User: A tryptophan sits among the loops at this site on nicotinamide-nucleotide amidohydrolase PncC from Cloacibacillus. How does the starting nanobody meet it?

Target: MTGKLDVLAAGVIKNFRDRGLSLSLAESCTGGMISAALTGIPGASDIFWGSAVTYINSAKENILGVSPSTLEKHGAVSEECAREMAEGSRRIYGADIAMSVTGIAGPGGGSDEKPVGTVWFGFSSEKGTEAFCCRFDGGRDDIRRRTTERVLSCLIEKCAAAEGRGGVLK

Starting nanobody: QVQLVESGGGLVQPGGSLRLSCAASRSLSDFKYMGWYRQAPGKERESVASHWSGHGSFYADSVKGRFTISRDNAKNTVYLQMNSLKPEDTAVYYCTTRLRGSLVLSWGQGTQVTVSS

A model of the two together, with the target as the first chain:
Amino acid sequence: MTGKLDVLAAGVIKNFRDRGLSLSLAESCTGGMISAALTGIPGASDIFWGSAVTYINSAKENILGVSPSTLEKHGAVSEECAREMAEGSRRIYGADIAMSVTGIAGPGGGSDEKPVGTVWFGFSSEKGTEAFCCRFDGGRDDIRRRTTERVLSCLIEKCAAAEGRGGVLK
Amino acid sequence: QVQLVESGGGLVQPGGSLRLSCAASRSLSDFKYMGWYRQAPGKERESVASHWSGHGSFYADSVKGRFTISRDNAKNTVYLQMNSLKPEDTAVYYCTTRLRGSLVLSWGQGTQVTVSS
């Protein structure tokens, strides 16, 4: 439906295929939108192994292995949870790279410390795990869509940066 | 760290067959990924066939049903069987591998395949 998501998803698939890398995901607030964007592109199965949509805290724990203490101490929308979600997805699917998202799409659920639109992203690879946070404006659908776009863009950016270093063509 | 030596390229007529070989300097069990890429003049390099430890083999749409990736673990060798060759398959073919625990592909020097009448 949206041309931007199709372009981004196709770019992810191409970049991962060109580098011989595989991908898995861990979604929460996006409800599977990232996975749907990828699988909507023919050939996604060449590099995309799967995704876990772990919407409630017990699913994050039971499926992805997020620590109960992480959820209790930091909450589901946190750096610590996003890191563990990404690590869990990478382990379970056997992927080279995994990304996770956990956030507050609204209209409720926000706080002063974590307002509506707060989304944490995890990125896990053999080199370790990174995390970052974005604040998105707009309604629930906008936040979910922008989160989806940010994941796809991030995956493209990280692959492109590595290409610039590696000198793949002679 | 990893040396890959391709062989088996050459000139072949349309409809013909070739088998490319890629001898690796390490046990194939050390690799999570083994693949074949090709690059025609003026074009981007593209994945042609790949094999992922534990996940199976995958092929570009343009070669499905015609090309088969395989391996001989005892000889540390990866193969690409290319059947029903077309002029559009003309390219330099590269063997690639990636070690478990690495995000970086190792590449062979390439072997030329030319499909021409």

Advisor: The target's Trp49 lies against the binder's CDR2, while CDR1 and CDR3 reach the target's Gly20 and Asp96. Numbering is sequential along each chain, with no antibody scheme. All structures and outcomes here come from computation rather than experiment.

User: What happens with the binder's Lys32 to His and His55 to Met together?

Advisor: This variant is predicted to bind far worse than the start. In CDR1, Lys32 forms a salt bridge with target Asp96 and hydrogen-bonds to the backbone of target Gly94, while His55 in CDR2 rests on target Trp49. A shorter, mostly neutral histidine may not sustain that bridge, but the variant has no reliable modelled complex, and neither mutation can be blamed alone.

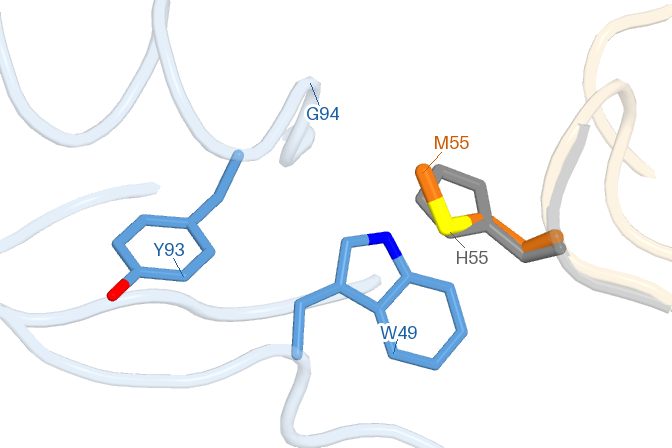
His55 to Met near target Trp49, Tyr93 and Gly94, with the old side chain gray, the new one orange and target residues blue. In every panel, a dashed line is a polar contact in that particular model; some don't hold up in repeat predictions, and the text doesn't count them.

User: What about Phe58 to Arg?

Advisor: It is expected to be a much stronger binder and becomes the current lead. Phenylalanine at this CDR2 position lies against target Ser45, Asp46 and Trp49. Arginine still touches that aspartate and adds a hydrogen bond to the serine's backbone. A long, positive hydrogen-bond donor probably suits this polar, acidic patch better than a nonpolar ring.

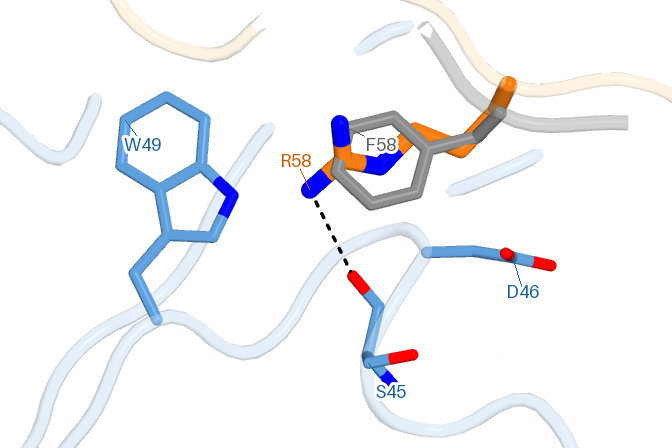
Phe58 to Arg beside target Ser45, Asp46 and Trp49.

User: And Leu105 to Phe?

Advisor: That ranks far lower than the current lead. Leu105 in CDR3 leans on target Arg19, and with phenylalanine the nanobody cannot be placed with confidence. The larger, rigid ring may not fit where leucine does.

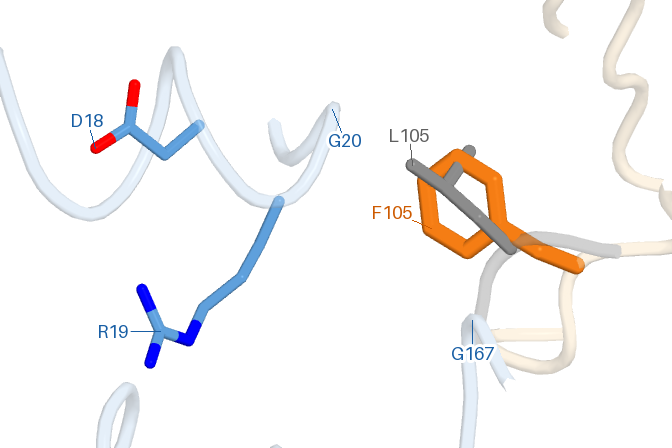
Leu105 to Phe near target Asp18, Arg19, Gly20 and Gly167.

User: What does Val104 to Thr do?

Advisor: It ranks about level with the current lead, so valine stays. Neither side chain holds a steady target contact from this CDR3 position, which may explain the tolerance. Elsewhere, binder His55 gains a hydrogen bond to target Trp49, while binder Gly101 loses its backbone bond to target Glu126 and binder Lys32 stops packing against target Asp96.

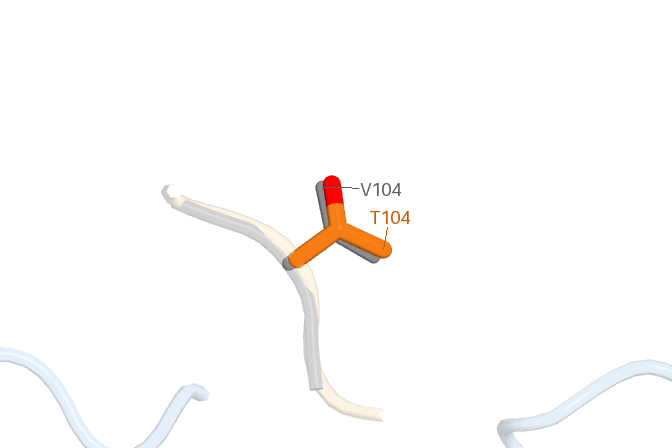
Val104 to Thr, with no target residue close enough to be drawn.

User: How does Arg98 to Val fare?

Advisor: It is predicted to impair binding severely. Arg98 in CDR3 hydrogen-bonds to the backbone of target Gly20, lies against target Leu21 and forms a salt bridge with target Asp96. Valine lacks the reach, charge and donor groups for that role, a likely reason no dependable complex emerges.

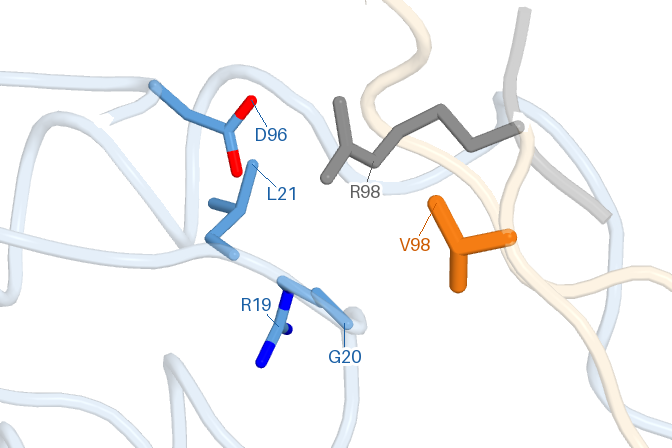
Arg98 to Val among target Arg19, Gly20, Leu21 and Asp96.

User: And Lys32 to Tyr?

Advisor: The variant scores far below the current lead. Lysine's tip pairs with target Asp96 and bonds to the backbone of target Gly94, whereas tyrosine leaves the binding geometry uncertain. Lost charge, added bulk or both could be responsible.

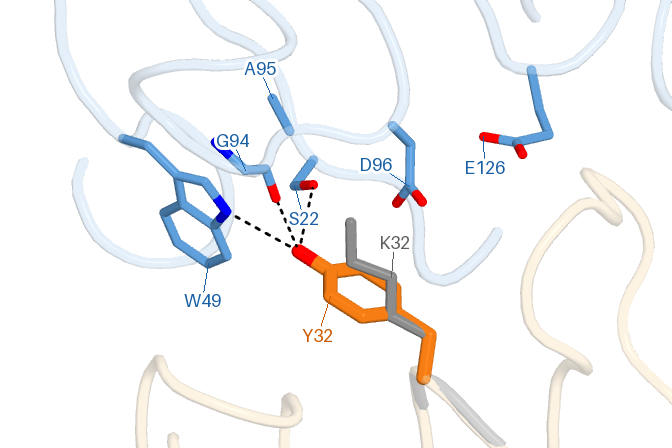
Lys32 to Tyr near target Trp49, Gly94, Ala95 and Asp96.

User: What about Arg100 to Tyr with Gly101 to Thr?

Advisor: The pair is predicted to improve binding, and both join Arg58 in the current lead. In CDR3, position 100 only grazes target Glu126 before and after. Thr101 brushes target Glu126 and Lys127, and the backbone hydrogen bonds from binder positions 101 and 102 to that glutamate disappear, while binder Leu103 settles against it. The loop may sit more favorably, but the contacts do not clearly explain the gain or single out either mutation.

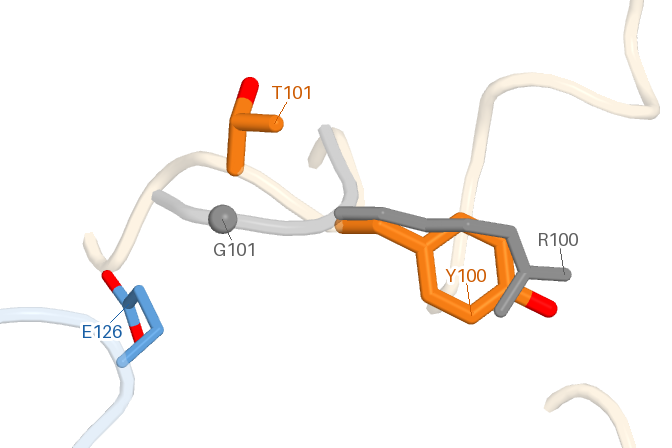
Arg100 to Tyr and Gly101 to Thr beside target Glu126.

User: How does Arg98 to His compare?

Advisor: It is expected to be a weaker binder than the current lead. Histidine keeps the hydrogen bond to target Gly20 but gives up the packing against target Leu21 and the salt bridge to target Asp96. Binder Trp52 and Leu103 pick up contacts with that aspartate, apparently without making up the loss, and binder Lys32 comes near the like-charged target Arg90.

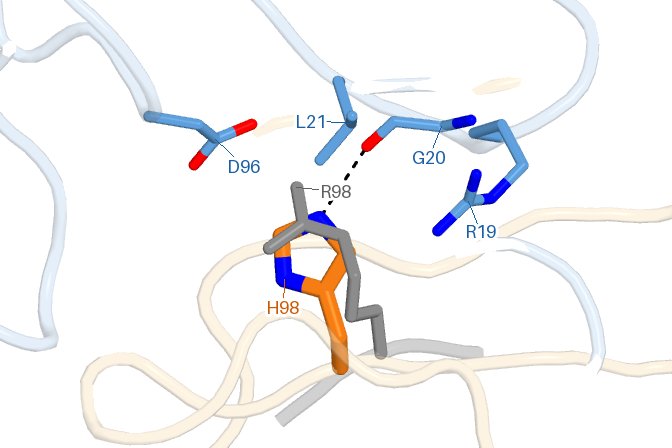
Arg98 to His among target Arg19, Gly20, Leu21 and Asp96.

User: And His55 to Trp with Arg98 to Asn?

Advisor: Together they rank far lower. In the current lead, His55 touches target Trp49 and Gly94 and hydrogen-bonds to the backbone of target Tyr93. Tryptophan may crowd that spot, and neutral asparagine cannot replace Arg98's salt bridge to target Asp96. With no trustworthy model of the complex, their shares of the loss are unclear.

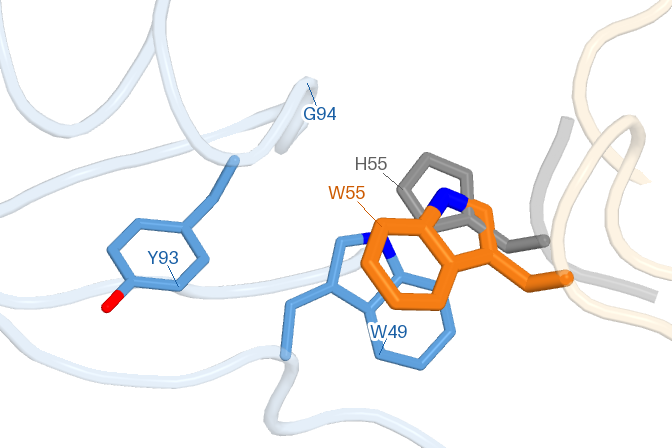
His55 to Trp near target Trp49, Tyr93 and Gly94.

User: What comes of Leu103 to Asp?

Advisor: This variant is predicted to bind much worse. Leu103 in CDR3 nestles against target Leu21 and Glu126, while aspartate makes only a backbone hydrogen bond to target Arg19. The likely costs are lost nonpolar contact and a negative charge near the target's acidic Asp96 and Glu126.

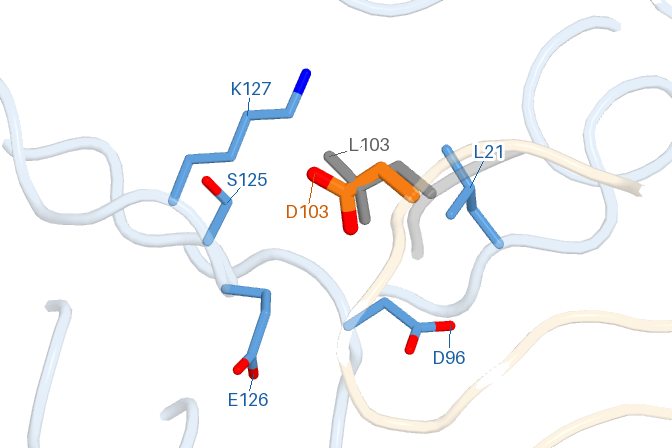
Leu103 to Asp near target Leu21, Asp96, Glu126 and Lys127.

User: What about Arg58 to Ile with Leu105 to Tyr?

Advisor: The combination scores far below the current lead. Isoleucine cannot supply arginine's hydrogen bond to target Ser45, and tyrosine puts a ring where leucine meets target Arg19, as phenylalanine does. Either could hurt, but the nanobody's placement is too uncertain to show new contacts.

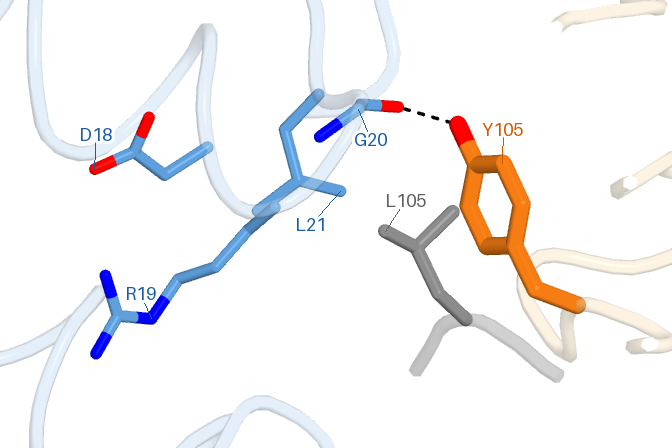
Leu105 to Tyr near target Asp18, Arg19, Gly20 and Leu21.

User: And Arg58 to Tyr?

Advisor: It ranks lower. Tyrosine lies against target Ser45 and Asp46 but lacks arginine's bond to the serine's backbone and its contact with target Trp49. Binder Trp52 gains a hydrogen bond to target Asp96, yet packing at position 58 seems an incomplete substitute for arginine's polar contact.

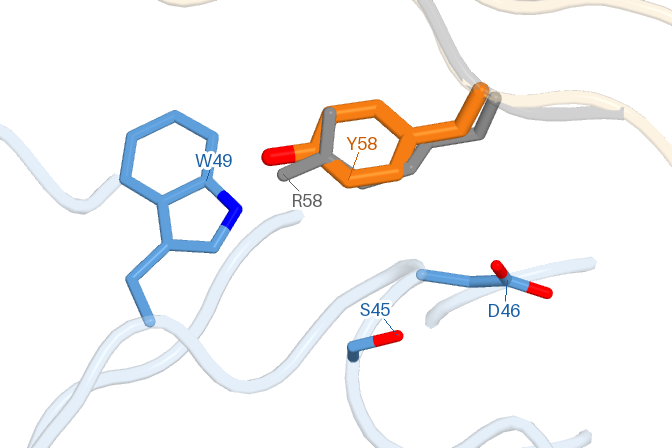
Arg58 to Tyr beside target Ser45, Asp46 and Trp49.

User: What happens with Trp52 to Ile and Ser102 to Gly?

Advisor: The result is expected to be a far weaker binder. Trp52 in CDR2 spreads across target Gly20, Leu21, Ser22 and Trp49, whereas Ser102 in CDR3 merely skims target Glu126. No convincing complex forms in the prediction. Losing the broad ring is the more obvious suspect, though glycine could also loosen CDR3.

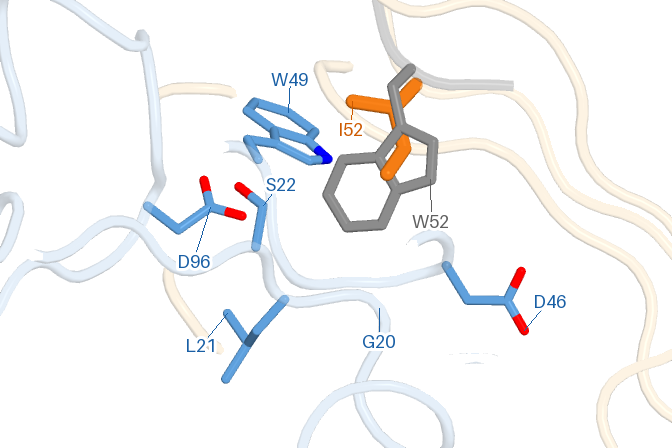
Trp52 to Ile among target Gly20, Leu21, Ser22 and Trp49.

User: How about Leu105 to Gly?

Advisor: That is predicted to impair binding. Without a side chain, the position loses its contact with target Arg19, although binder Arg45 gains one with target Leu169. Alongside the aromatic variants, this suggests a preference for a medium-sized aliphatic side chain.

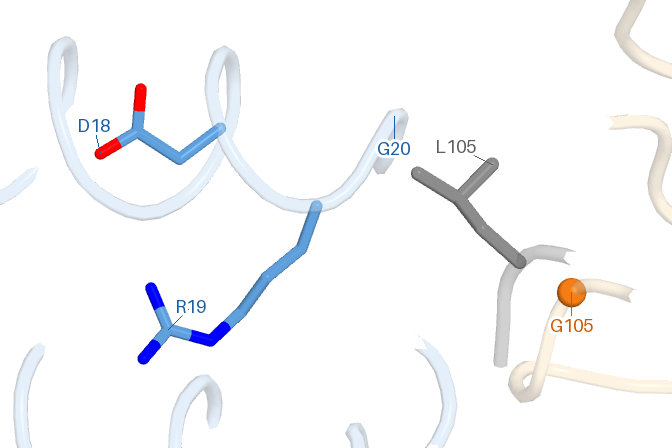
Leu105 to Gly near target Asp18, Arg19 and Gly20.

User: And Val104 to Glu?

Advisor: Predicted binding is essentially unchanged, and the current lead keeps valine. Glutamate forms a salt bridge with target Arg19 where valine has no lasting contact, while binder His55 loses touch with target Gly94. The new charge pair may barely repay the cost of shedding water.

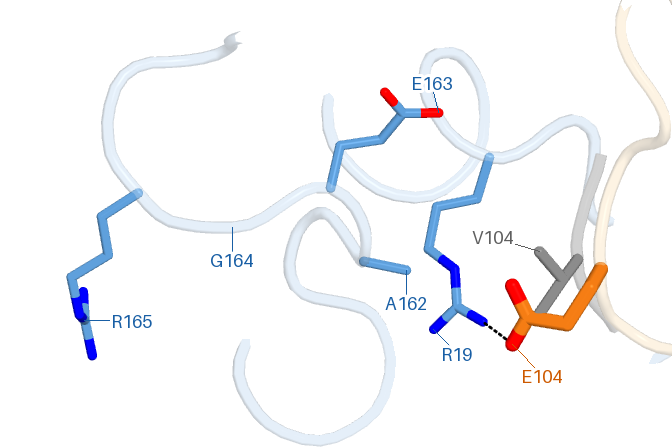
Val104 to Glu near target Arg19, Glu163 and Arg165.

User: What if Val104 to Glu comes with Arg58 to Phe?

Advisor: That variant ranks far lower than the current lead. Phenylalanine touches target Ser45, Asp46 and Trp49 without arginine's hydrogen bond. Glu104 now only grazes target Arg165, and binder His55 again loses target Gly94. Since Val104 to Glu alone changes little and Phe58 to Arg alone scores far above the start, the reversal at 58 is the probable cause.

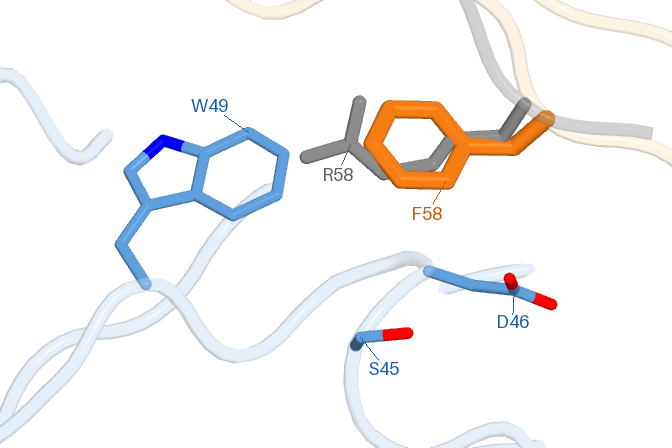
Arg58 to Phe beside target Ser45, Asp46 and Trp49.

User: What does Tyr33 to Arg do?

Advisor: It is predicted to bind better and becomes the current lead. Both side chains rest on target Gly20 from CDR1, so the contacts do not explain the gain. Extra positive charge might suit a site that includes target Asp18 and Asp96, but Arg33 shows no salt bridge.

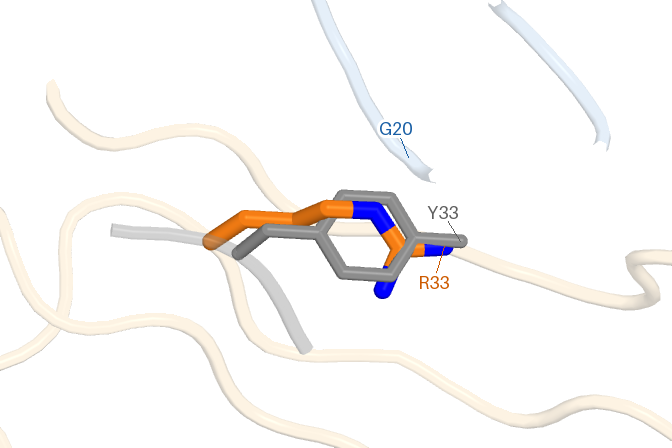
Tyr33 to Arg beside target Gly20.

User: Which design ranks highest overall?

Advisor: The one carrying Tyr33 to Arg, Phe58 to Arg, Arg100 to Tyr and Gly101 to Thr. It is expected to be a much stronger binder than the start, and its interface is modelled with confidence.

Final nanobody: QVQLVESGGGLVQPGGSLRLSCAASRSLSDFKRMGWYRQAPGKERESVASHWSGHGSRYADSVKGRFTISRDNAKNTVYLQMNSLKPEDTAVYYCTTRLYTSLVLSWGQGTQVTVSS

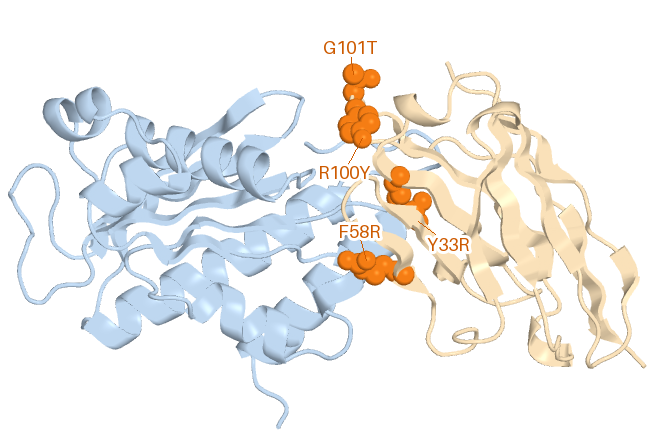
The whole final complex, with the target pale blue, the binder pale orange and side chains that differ from the start as orange spheres.

User: So what does this target want from a binder?

Advisor: The predictions favor long, positive side chains that hydrogen-bond to the target's backbone near its acidic residues: binder Lys32 and Arg98 around target Asp96, and binder Arg58 at target Ser45 and Asp46. They also favor the binder's Arg33 and, as a pair, Tyr100 and Thr101, for less clear reasons.

For packing, they favor leucine at binder positions 103 and 105, against target Leu21 and Arg19 respectively. Binder Trp52 and His55 seem worth keeping against target Trp49, though each changes only alongside another mutation. The framework's Tyr37, Glu44 and Ser47 meet the target helix spanning Lys14 to Asp18, but no variant tests them. Binder position 104 accepts threonine or glutamate without benefit.

The predictions argue against neutral replacements at binder positions 32, 58 and 98, aspartate at 103, and either an aromatic ring or glycine at 105.